Client: What is the target?

Consultant: It is a DNA-binding MerR transcriptional regulator from Pseudonocardia, possibly just one domain. The site is mostly helical, with lysines and arginines surrounding a hydrophobic patch. Every structure and binding outcome here is a prediction, with no measurement behind it.

Client: The target sequence is: MSDDGSVSIGQAAARSGVSAKAIRLYEARGLLPTTARTATGHRVFDAGDLEVLNFITRAKSAGLRLSEIKTVLEIQRAGRAPCGHVLGLLDDRVAEIDSTMRSLSTLRQRIIELRDRTDRGLEQSGLCSILSAADPSDGLDDDGRAR

The starting nanobody, numbered sequentially along its chain, is: QVQLVESGGGLVQAGGSLRLSCAASGNIFNIDEMGWYRQTPGSQRELVATIDDDLKPDAGNTNYVDSVKGRFTISGDNAKNTVYLQMSSLKPEDTAVYYCNLFLFDLFTPKDLDYWGQGTQVTVSS

Computed backbone of the complex, before any changes:
């Protein structure tokens, strides 16, 4: 039996772990080349297509967006070395994560400060109104320290 | 988890304009595609427009059904996880419930995640 390595979309999905719907989306977005079809019009996928699907999976796991992955694939298909571009994308993602971590750290500190004020105010009646009444940026030590 | 909230529907005269808005909220990681679909009673939902994860339209990242090309424009705002459908030159045939859709393939639980809004009615009177 001559099997040229081409498979149906269902077989491509099974081998790659990517759903048929996602594979069709990747094709429509230009991540996969539009290639051979059967006489009945069904798409067939060769070993190169499966390699691209595996690459998409790895790139998504690394946090890349589909539009970024498309750009990397276009560089490679143009015969250029894509690794420099990939490194830039990874650097950008680290910077985004660092920015998010800083924002979360600030939020965490504001919550701790609010809770600390509540602990120090437990001796007063009306404890619940502390949460509804105060802007934390205004309601702390009035000796000129930044919060 | 993910919630989609549509707004901007209503009644408008033929030739008029509406702008639909869909804000996505919840634990959203890596949007693969967002879009608008519409449905009339007794029919299946019809694709209207889609936009990729960039949410900024340019050549090659949007798709429109032929009946709305030149009249409708999809766009978005990545910072707000929001997509818009600007509808112009509205016709009575555009009367439908419009649904927002968000799609992604989740690698951690390998499966399609397909989210839909509740729909917003657009009615175009002659």
């Amino acid at each position: 039996m001559s099997d040229d390595g081409s498979v149906s979309i269902g077989q491509a999905a099974a081998r790659s772990g990517v759903s048929a719907k996602a594979i069709r989306l990747y094709e429509a977005r230009g991540l996969l080349p539009t290639t051979a079809r059967t006489a009945t019009g069904h798409r067939v996928f060769d070993a190169g297509d499966l390699e691209v699907l595996n690459f998409i999976t790895r790139a998504k796991s690394a946090g890349l967006r589909l539009s970024e992955i498309k750009t990397v694939l276009e560089i490679q298909r143009a015969g250029r070395a894509p690794c420099g571009h990939v490194l830039g994308l990874l650097d950008d993602r680290v910077a985004e994560i660092d920015s998010t971590m800083r924002s979360l750290s600030t939020l965490r500190q504001r919550i701790i400060e609010l809770r600390d004020r509540t602990d120090r105010g437990l001796e007063q009646s009306g404890l619940c109104s502390i949460l509804s009444a105060a802007d934390p940026s205004d309601g702390l030590d009035d000796d000129g320290r930044a919060r | 988890q993910v919630q989609l909230v549509e707004s901007g529907g209503g009644l408008v005269q033929a030739g008029g304009s509406l702008r639909l808005s869909c804000a996505a909220s919840g634990n959203i990681f890596n949007i693969d595609e967002m879009g608008w679909y519409r449905q009339t009673p007794g029919s299946q939902r019809e694709l209207v427009a889609t936009i990729d994860d960039d949410l900024k339209p340019d050549a090659g990242n949007t798709n429109y059904v032929d009946s709305v090309k030149g009249r409708f424009t999809i766009s978005g705002d990545n910072a707000k996880n929001t997509v818009y459908l600007q509808m112009s030159s509205l016709k009575p045939e555009d009367t439908a419930v419009y649904y927002c859709n968000l799609f992604l393939f989740d690698l951690f639980t390998p499966k399609d995640l397909d989210y839909w809004g509740q729909g917003t009615q657009v009615t175009v009177s002659s």

How do they meet?

Consultant: In the binder's CDR3, Phe103 rests on target Lys21, Ala22 and Leu25, Phe105 lies by Ser19, and Asp112 hydrogen-bonds to that serine. Binder Asp32 forms a salt bridge with target Lys60, Asp52 and Asp53 with Arg29, and Asp114 with Lys21.

Client: Does F103L/F105L/D112T, all in CDR3, bring stronger predicted binding than the start?

Consultant: No, predicted binding weakens. The binder shifts, Leu103 loses target Leu25, and Leu105 moves to Lys60 and Ser61. Thr112 adds backbone hydrogen bonds to target Gly17 and Ser19, but these may not repay the loss of two aromatic rings.

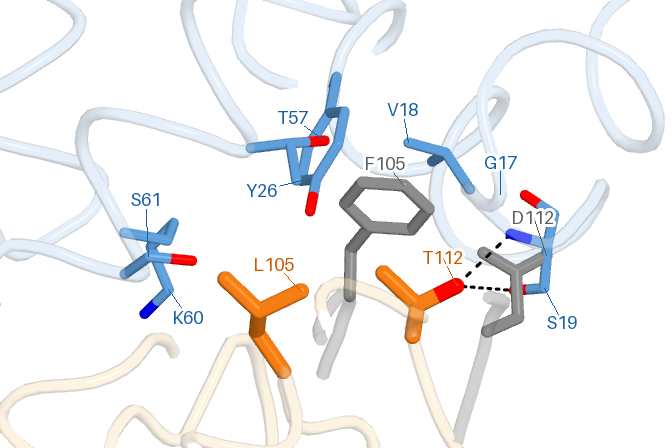
F105L and D112T near target Ser19, Lys60 and Ser61, with the old binder laid onto the new pose, old side chains gray, new ones orange and target residues blue. The close-ups each come from a single predicted structure, whose polar contacts are dashed; a bond that most other predictions lack is treated as absent in the text.

Client: Would D52Q, in CDR2, be expected to raise or lower binding?

Consultant: Neither; it likely stays about the same. Gln52 still lies against target Arg29 but gives up the salt bridge, which suggests that charge is dispensable. The start remains the working design.

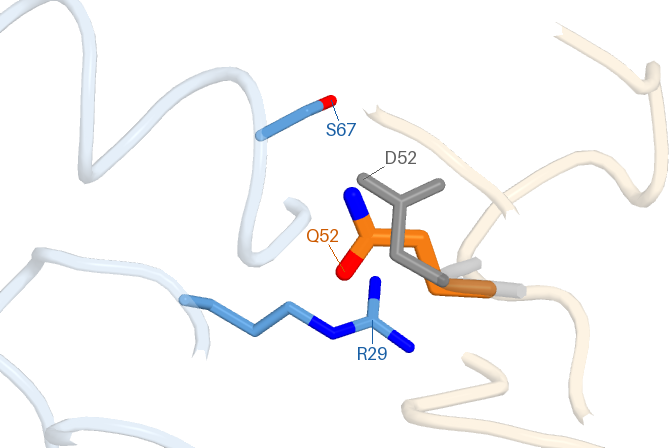
D52Q beside target Arg29 and Ser67.

Client: Estimate whether D112S improves, impairs or maintains binding.

Consultant: It likely maintains it. The pose shifts, and Ser112 only grazes target Ser19, Ala22 and Tyr26. The aspartate's hydrogen bond to Ser19 therefore seems to matter little, unless new contacts elsewhere compensate. We keep the start.

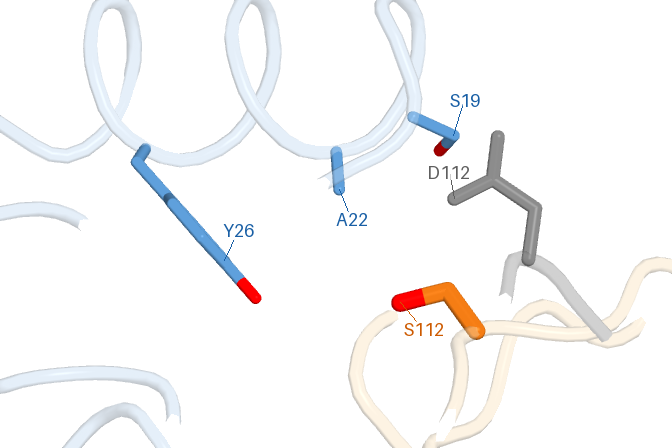
D112S near target Ser19, Ala22 and Tyr26, with the old binder laid onto the new pose.

Client: Does D32I/F103Y/F105Y strengthen modelled binding?

Consultant: No; predicted binding roughly matches the start, which stays. In a shifted pose, CDR1's Ile32 trades the salt bridge to target Lys60 for contact with Leu25, while binder Asp112 takes over that lysine. Tyr103 still covers target Lys21 and Leu25, and Tyr105 meets Lys60 and Ser61. Gains and losses may cancel.

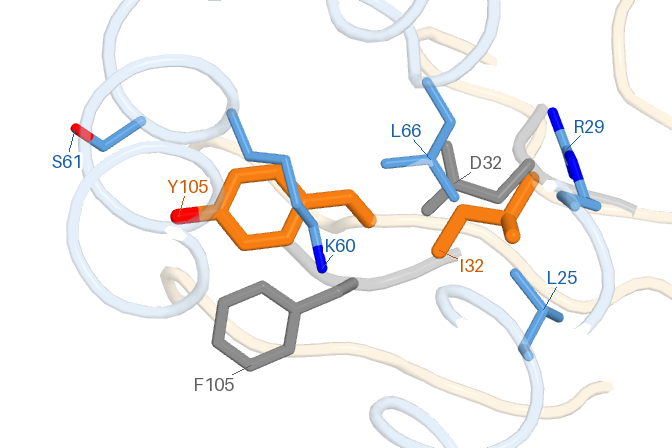
F105Y and D32I near target Leu25, Lys60, Ser61 and Leu66, with the old binder laid onto the new pose.

Client: Which way would F103G/D112N be expected to move binding?

Consultant: Down sharply, most likely. No reliable bound arrangement emerges, so there are no new contacts to read. Glycine removes the ring covering target Lys21, Ala22 and Leu25, a plausible cause, though Asn112 may contribute.

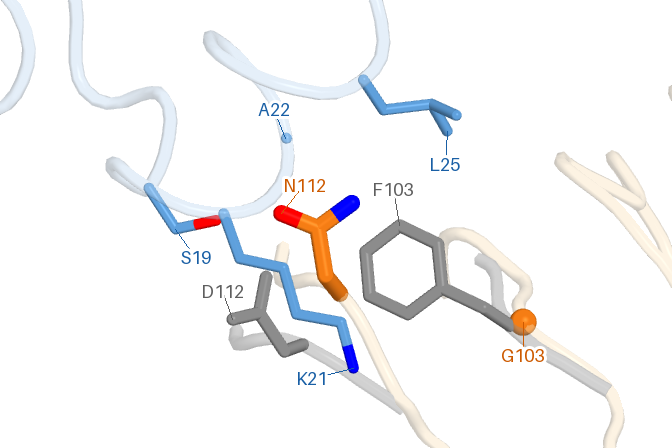
D112N and F103G near target Ser19, Lys21, Ala22 and Leu25, with the variant laid onto the earlier design's pose.

Client: What is your estimate for D53E/D112P?

Consultant: It is predicted to impair binding severely, and the binder's placement is again uncertain. Binder Asp53 normally engages target Arg29 and Ser67. Glutamate keeps its charge with a longer reach, whereas proline at 112 constrains the backbone and could distort CDR3. This design alone cannot separate them.

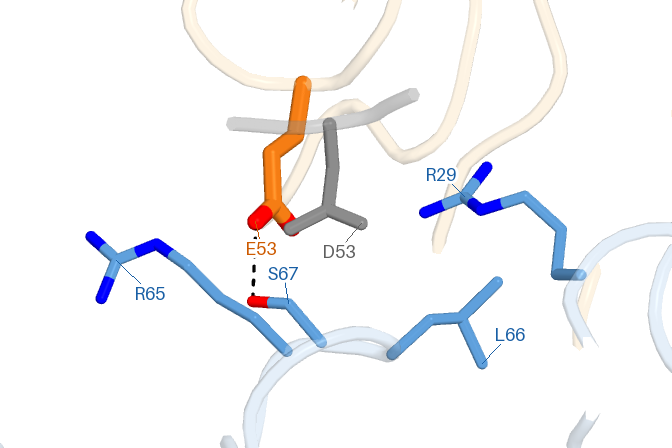
D53E beside target Arg29, Arg65, Leu66 and Ser67.

Client: Is D52G/D53E/P110S predicted to bind more strongly than the start?

Consultant: Yes, stronger binding is predicted, and this becomes the working design. Gly52 hardly reaches target Arg29. Glu53 leaves that arginine for Arg65 while keeping the Ser67 hydrogen bonds, and binder Asp54 pairs with Arg65. In CDR3, Ser110 offers a hydroxyl that proline lacks and bonds to target Ser61. The credit cannot be divided, but Glu53 is evidently tolerated here, which casts suspicion on Pro112 in the previous design.

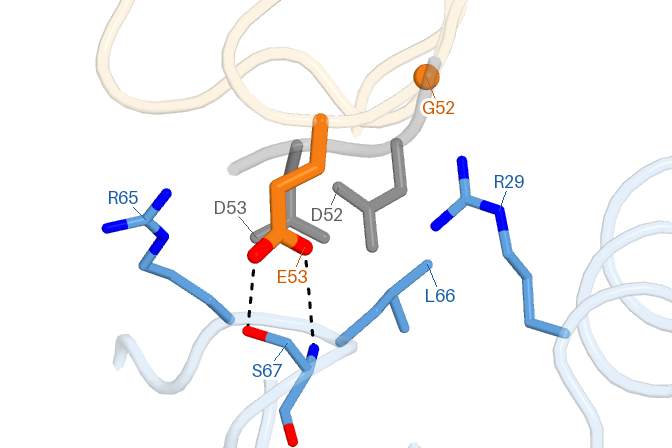
D53E and D52G beside target Arg29, Arg65, Leu66 and Ser67.

Client: Relative to that, would G52P/L107I be expected to raise or lower binding?

Consultant: Raise it, most likely, so both replacements carry forward. Their own contacts do not explain the gain: Pro52 just brushes target Arg29, and Ile107 sits more loosely on Ser61 than leucine does. Proline may stiffen CDR2 usefully. Binder Glu53 now pairs with target Arg29 and Asn30 bonds to the Lys60 backbone, although Asp54 releases Arg65.

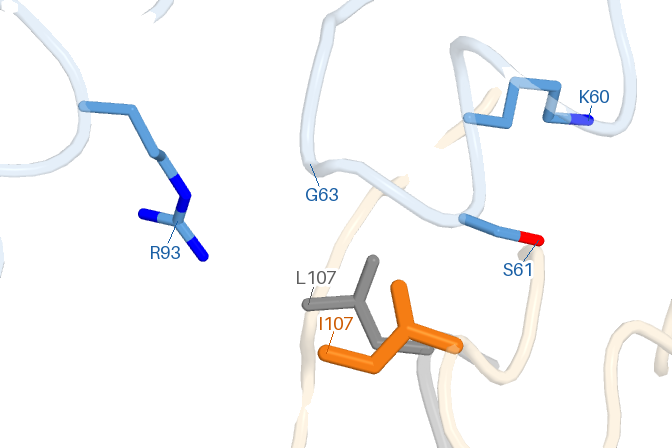
L107I near target Lys60, Ser61, Gly63 and Arg93.

Client: Estimate the effect of E53Y/I107Q/D112V.

Consultant: It likely impairs binding greatly, leaving no dependable pose. Binder Glu53 and Asp112 form salt bridges with target Arg29 and Lys60 in the working design, and both charges disappear. Tyrosine may also fit poorly beside target Ser67, but no single replacement can be blamed.

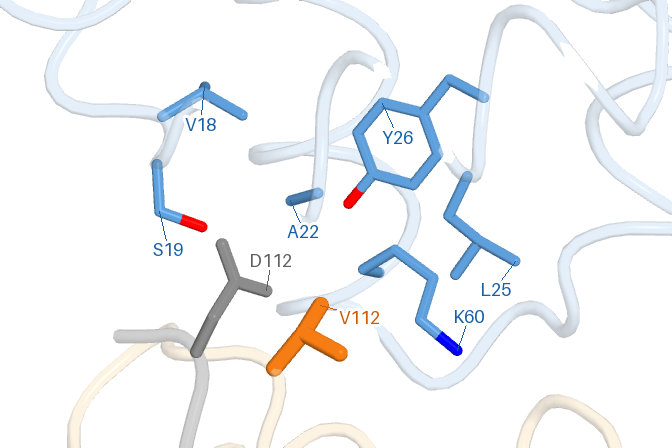
D112V near target Ser19, Ala22, Leu25, Tyr26 and Lys60.

Client: Does N30T/F103N outdo the working design?

Consultant: No, modelled binding weakens. Thr30, in CDR1, loses the hydrogen bond to the backbone of target Lys60, and Asn103 only skims Lys21 and Leu25. A small polar side chain probably covers that greasy surface poorly, though either loss could matter.

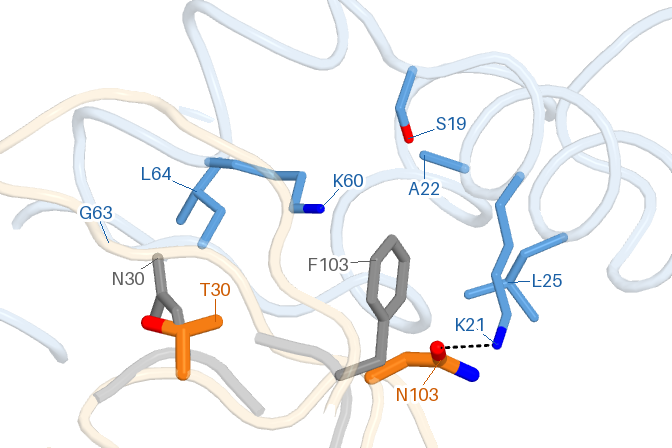
F103N and N30T near target Lys21, Ala22, Leu25 and Lys60.

Client: Is F103W predicted to raise or lower binding?

Consultant: Lower it, most likely, and by a lot. Trp103 touches the same target residues, Lys21, Ala22 and Leu25, but its neighbors suffer. Binder Glu33 leaves Leu25, Asp112 loses its bond to Ser19, and Asp114 no longer nestles against Lys21. The larger ring may crowd the interface.

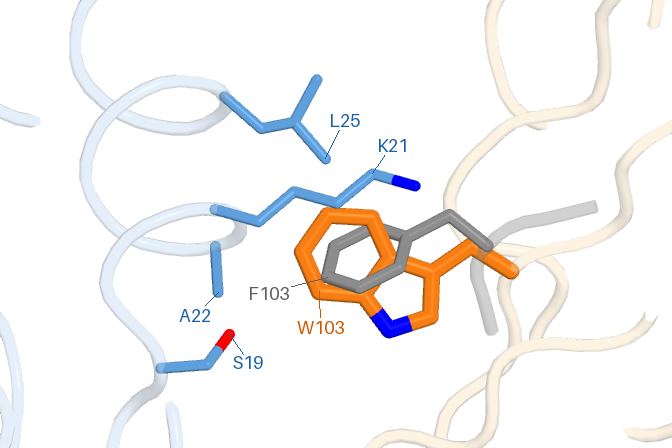
F103W beside target Ser19, Lys21, Ala22 and Leu25.

Client: Does N101A/D114Q, in CDR3, improve, impair or maintain predicted binding?

Consultant: It likely impairs it. Both positions hold target Lys21, Asn101 by a hydrogen bond and Asp114 by a salt bridge. Ala101 makes no lasting contact, and neutral Gln114 keeps only a hydrogen bond. The lysine appears to want its polar and charged partners.

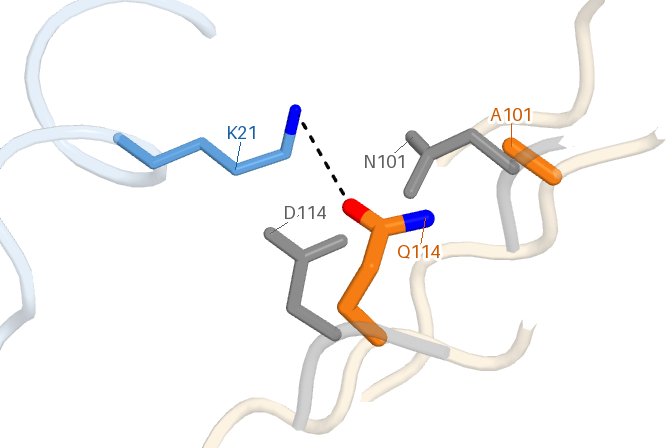
D114Q and N101A around target Lys21.

Client: Does I107V give stronger predicted binding?

Consultant: No; computed binding is about equal. Valine, like isoleucine, makes only glancing contact with target Lys60 and Ser61, so one carbon fewer seems unimportant. The working design keeps Ile107.

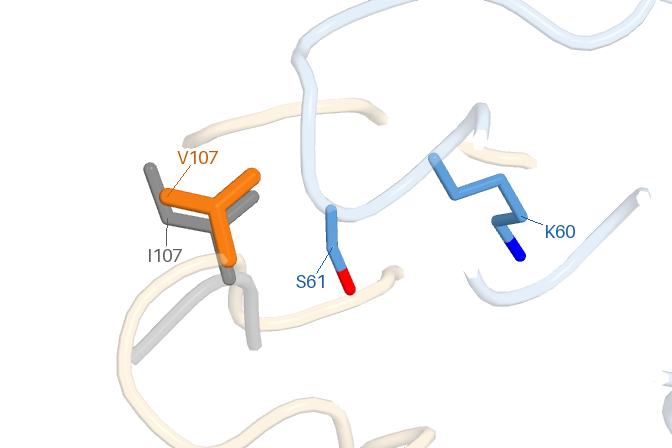
I107V near target Lys60 and Ser61.

Client: Would D112W be expected to raise or lower binding?

Consultant: Raise it, most likely, making this the working design. Asp112's links to target Ser19 and Lys60 give way to an indole that lies against Ala22, Leu25, Tyr26, Lys60 and Leu66 and hydrogen-bonds to Tyr26. Binder Asp54 also regains target Arg65. Covering this hydrophobic patch apparently outweighs the lost polar bonds, including binder Asn30's to target Lys60. As a lone replacement, it earns the credit.

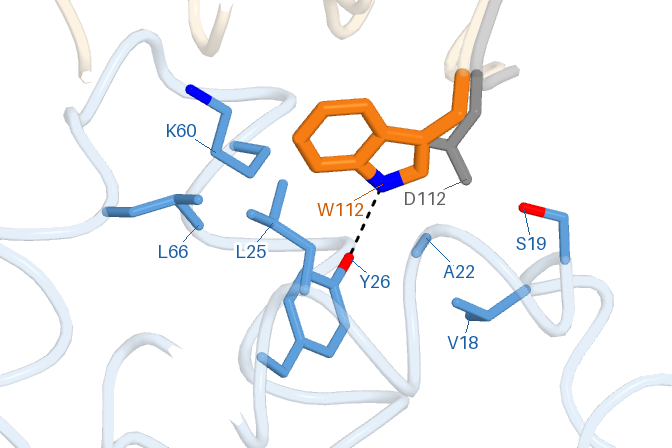
D112W among target Ala22, Leu25, Tyr26, Lys60 and Leu66.

Client: Estimate how F103Q/S110K fares.

Consultant: It likely impairs binding. Gln103 keeps target Lys21 but loses Ala22 and Leu25, and binder Trp112 also slips off Leu25. Lys110 forfeits the hydrogen bond to target Ser61 and brings positive charge toward an already basic site. Either replacement could be responsible.

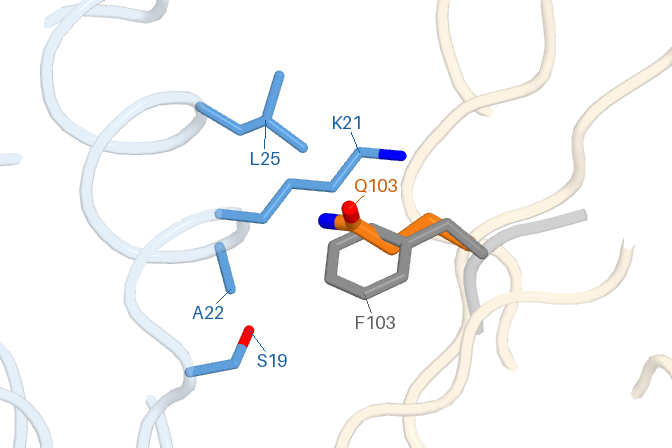
F103Q beside target Ser19, Lys21, Ala22 and Leu25.

Client: Which design is best overall?

Consultant: The one carrying D52P/D53E/L107I/P110S/D112W, predicted to bind far better than the start, with a confidently modelled interface.

Its sequence is: QVQLVESGGGLVQAGGSLRLSCAASGNIFNIDEMGWYRQTPGSQRELVATIPEDLKPDAGNTNYVDSVKGRFTISGDNAKNTVYLQMSSLKPEDTAVYYCNLFLFDIFTSKWLDYWGQGTQVTVSS

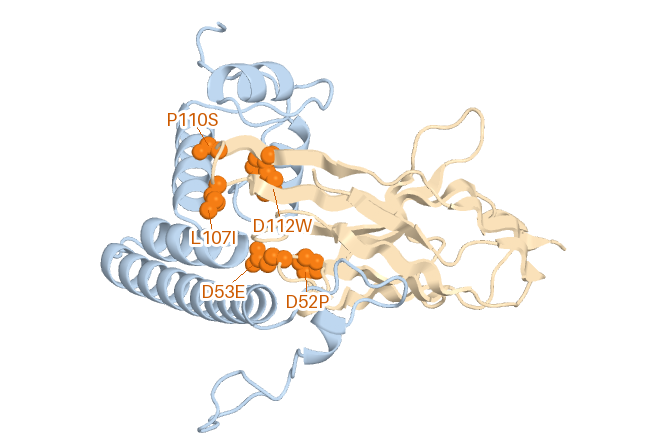
The final complex, with the target pale blue, the binder pale orange and side chains that differ from the start as orange spheres.

Client: What does this target want from a binder?

Consultant: The predictions favor an aromatic center ringed by acidic and polar residues. Binder Phe103 covers target Lys21, Ala22 and Leu25, Trp112 extends that coverage to Tyr26 and Leu66, and Phe105 rests on Thr57, Lys60 and Ser61.

Around them, binder Asp32 pairs with target Lys60, Glu33 with Arg29, Asp54 with Arg65, and Asp114 with Lys21. Binder Asn101, Glu53 and Ser110 supply hydrogen bonds to target Lys21, Ser67 and Ser61, respectively. Position 52 needs no charge, and 107 accepts either isoleucine or valine.

At 103, the predictions favor a ring of phenylalanine's size: tyrosine is tolerated alongside other replacements, tryptophan fares badly, and every design with a nonaromatic residue there loses ground. They also argue against stripping target Lys21 of its partners and, less certainly because other replacements accompany them, against Tyr53, Lys110 or Pro112 in the binder.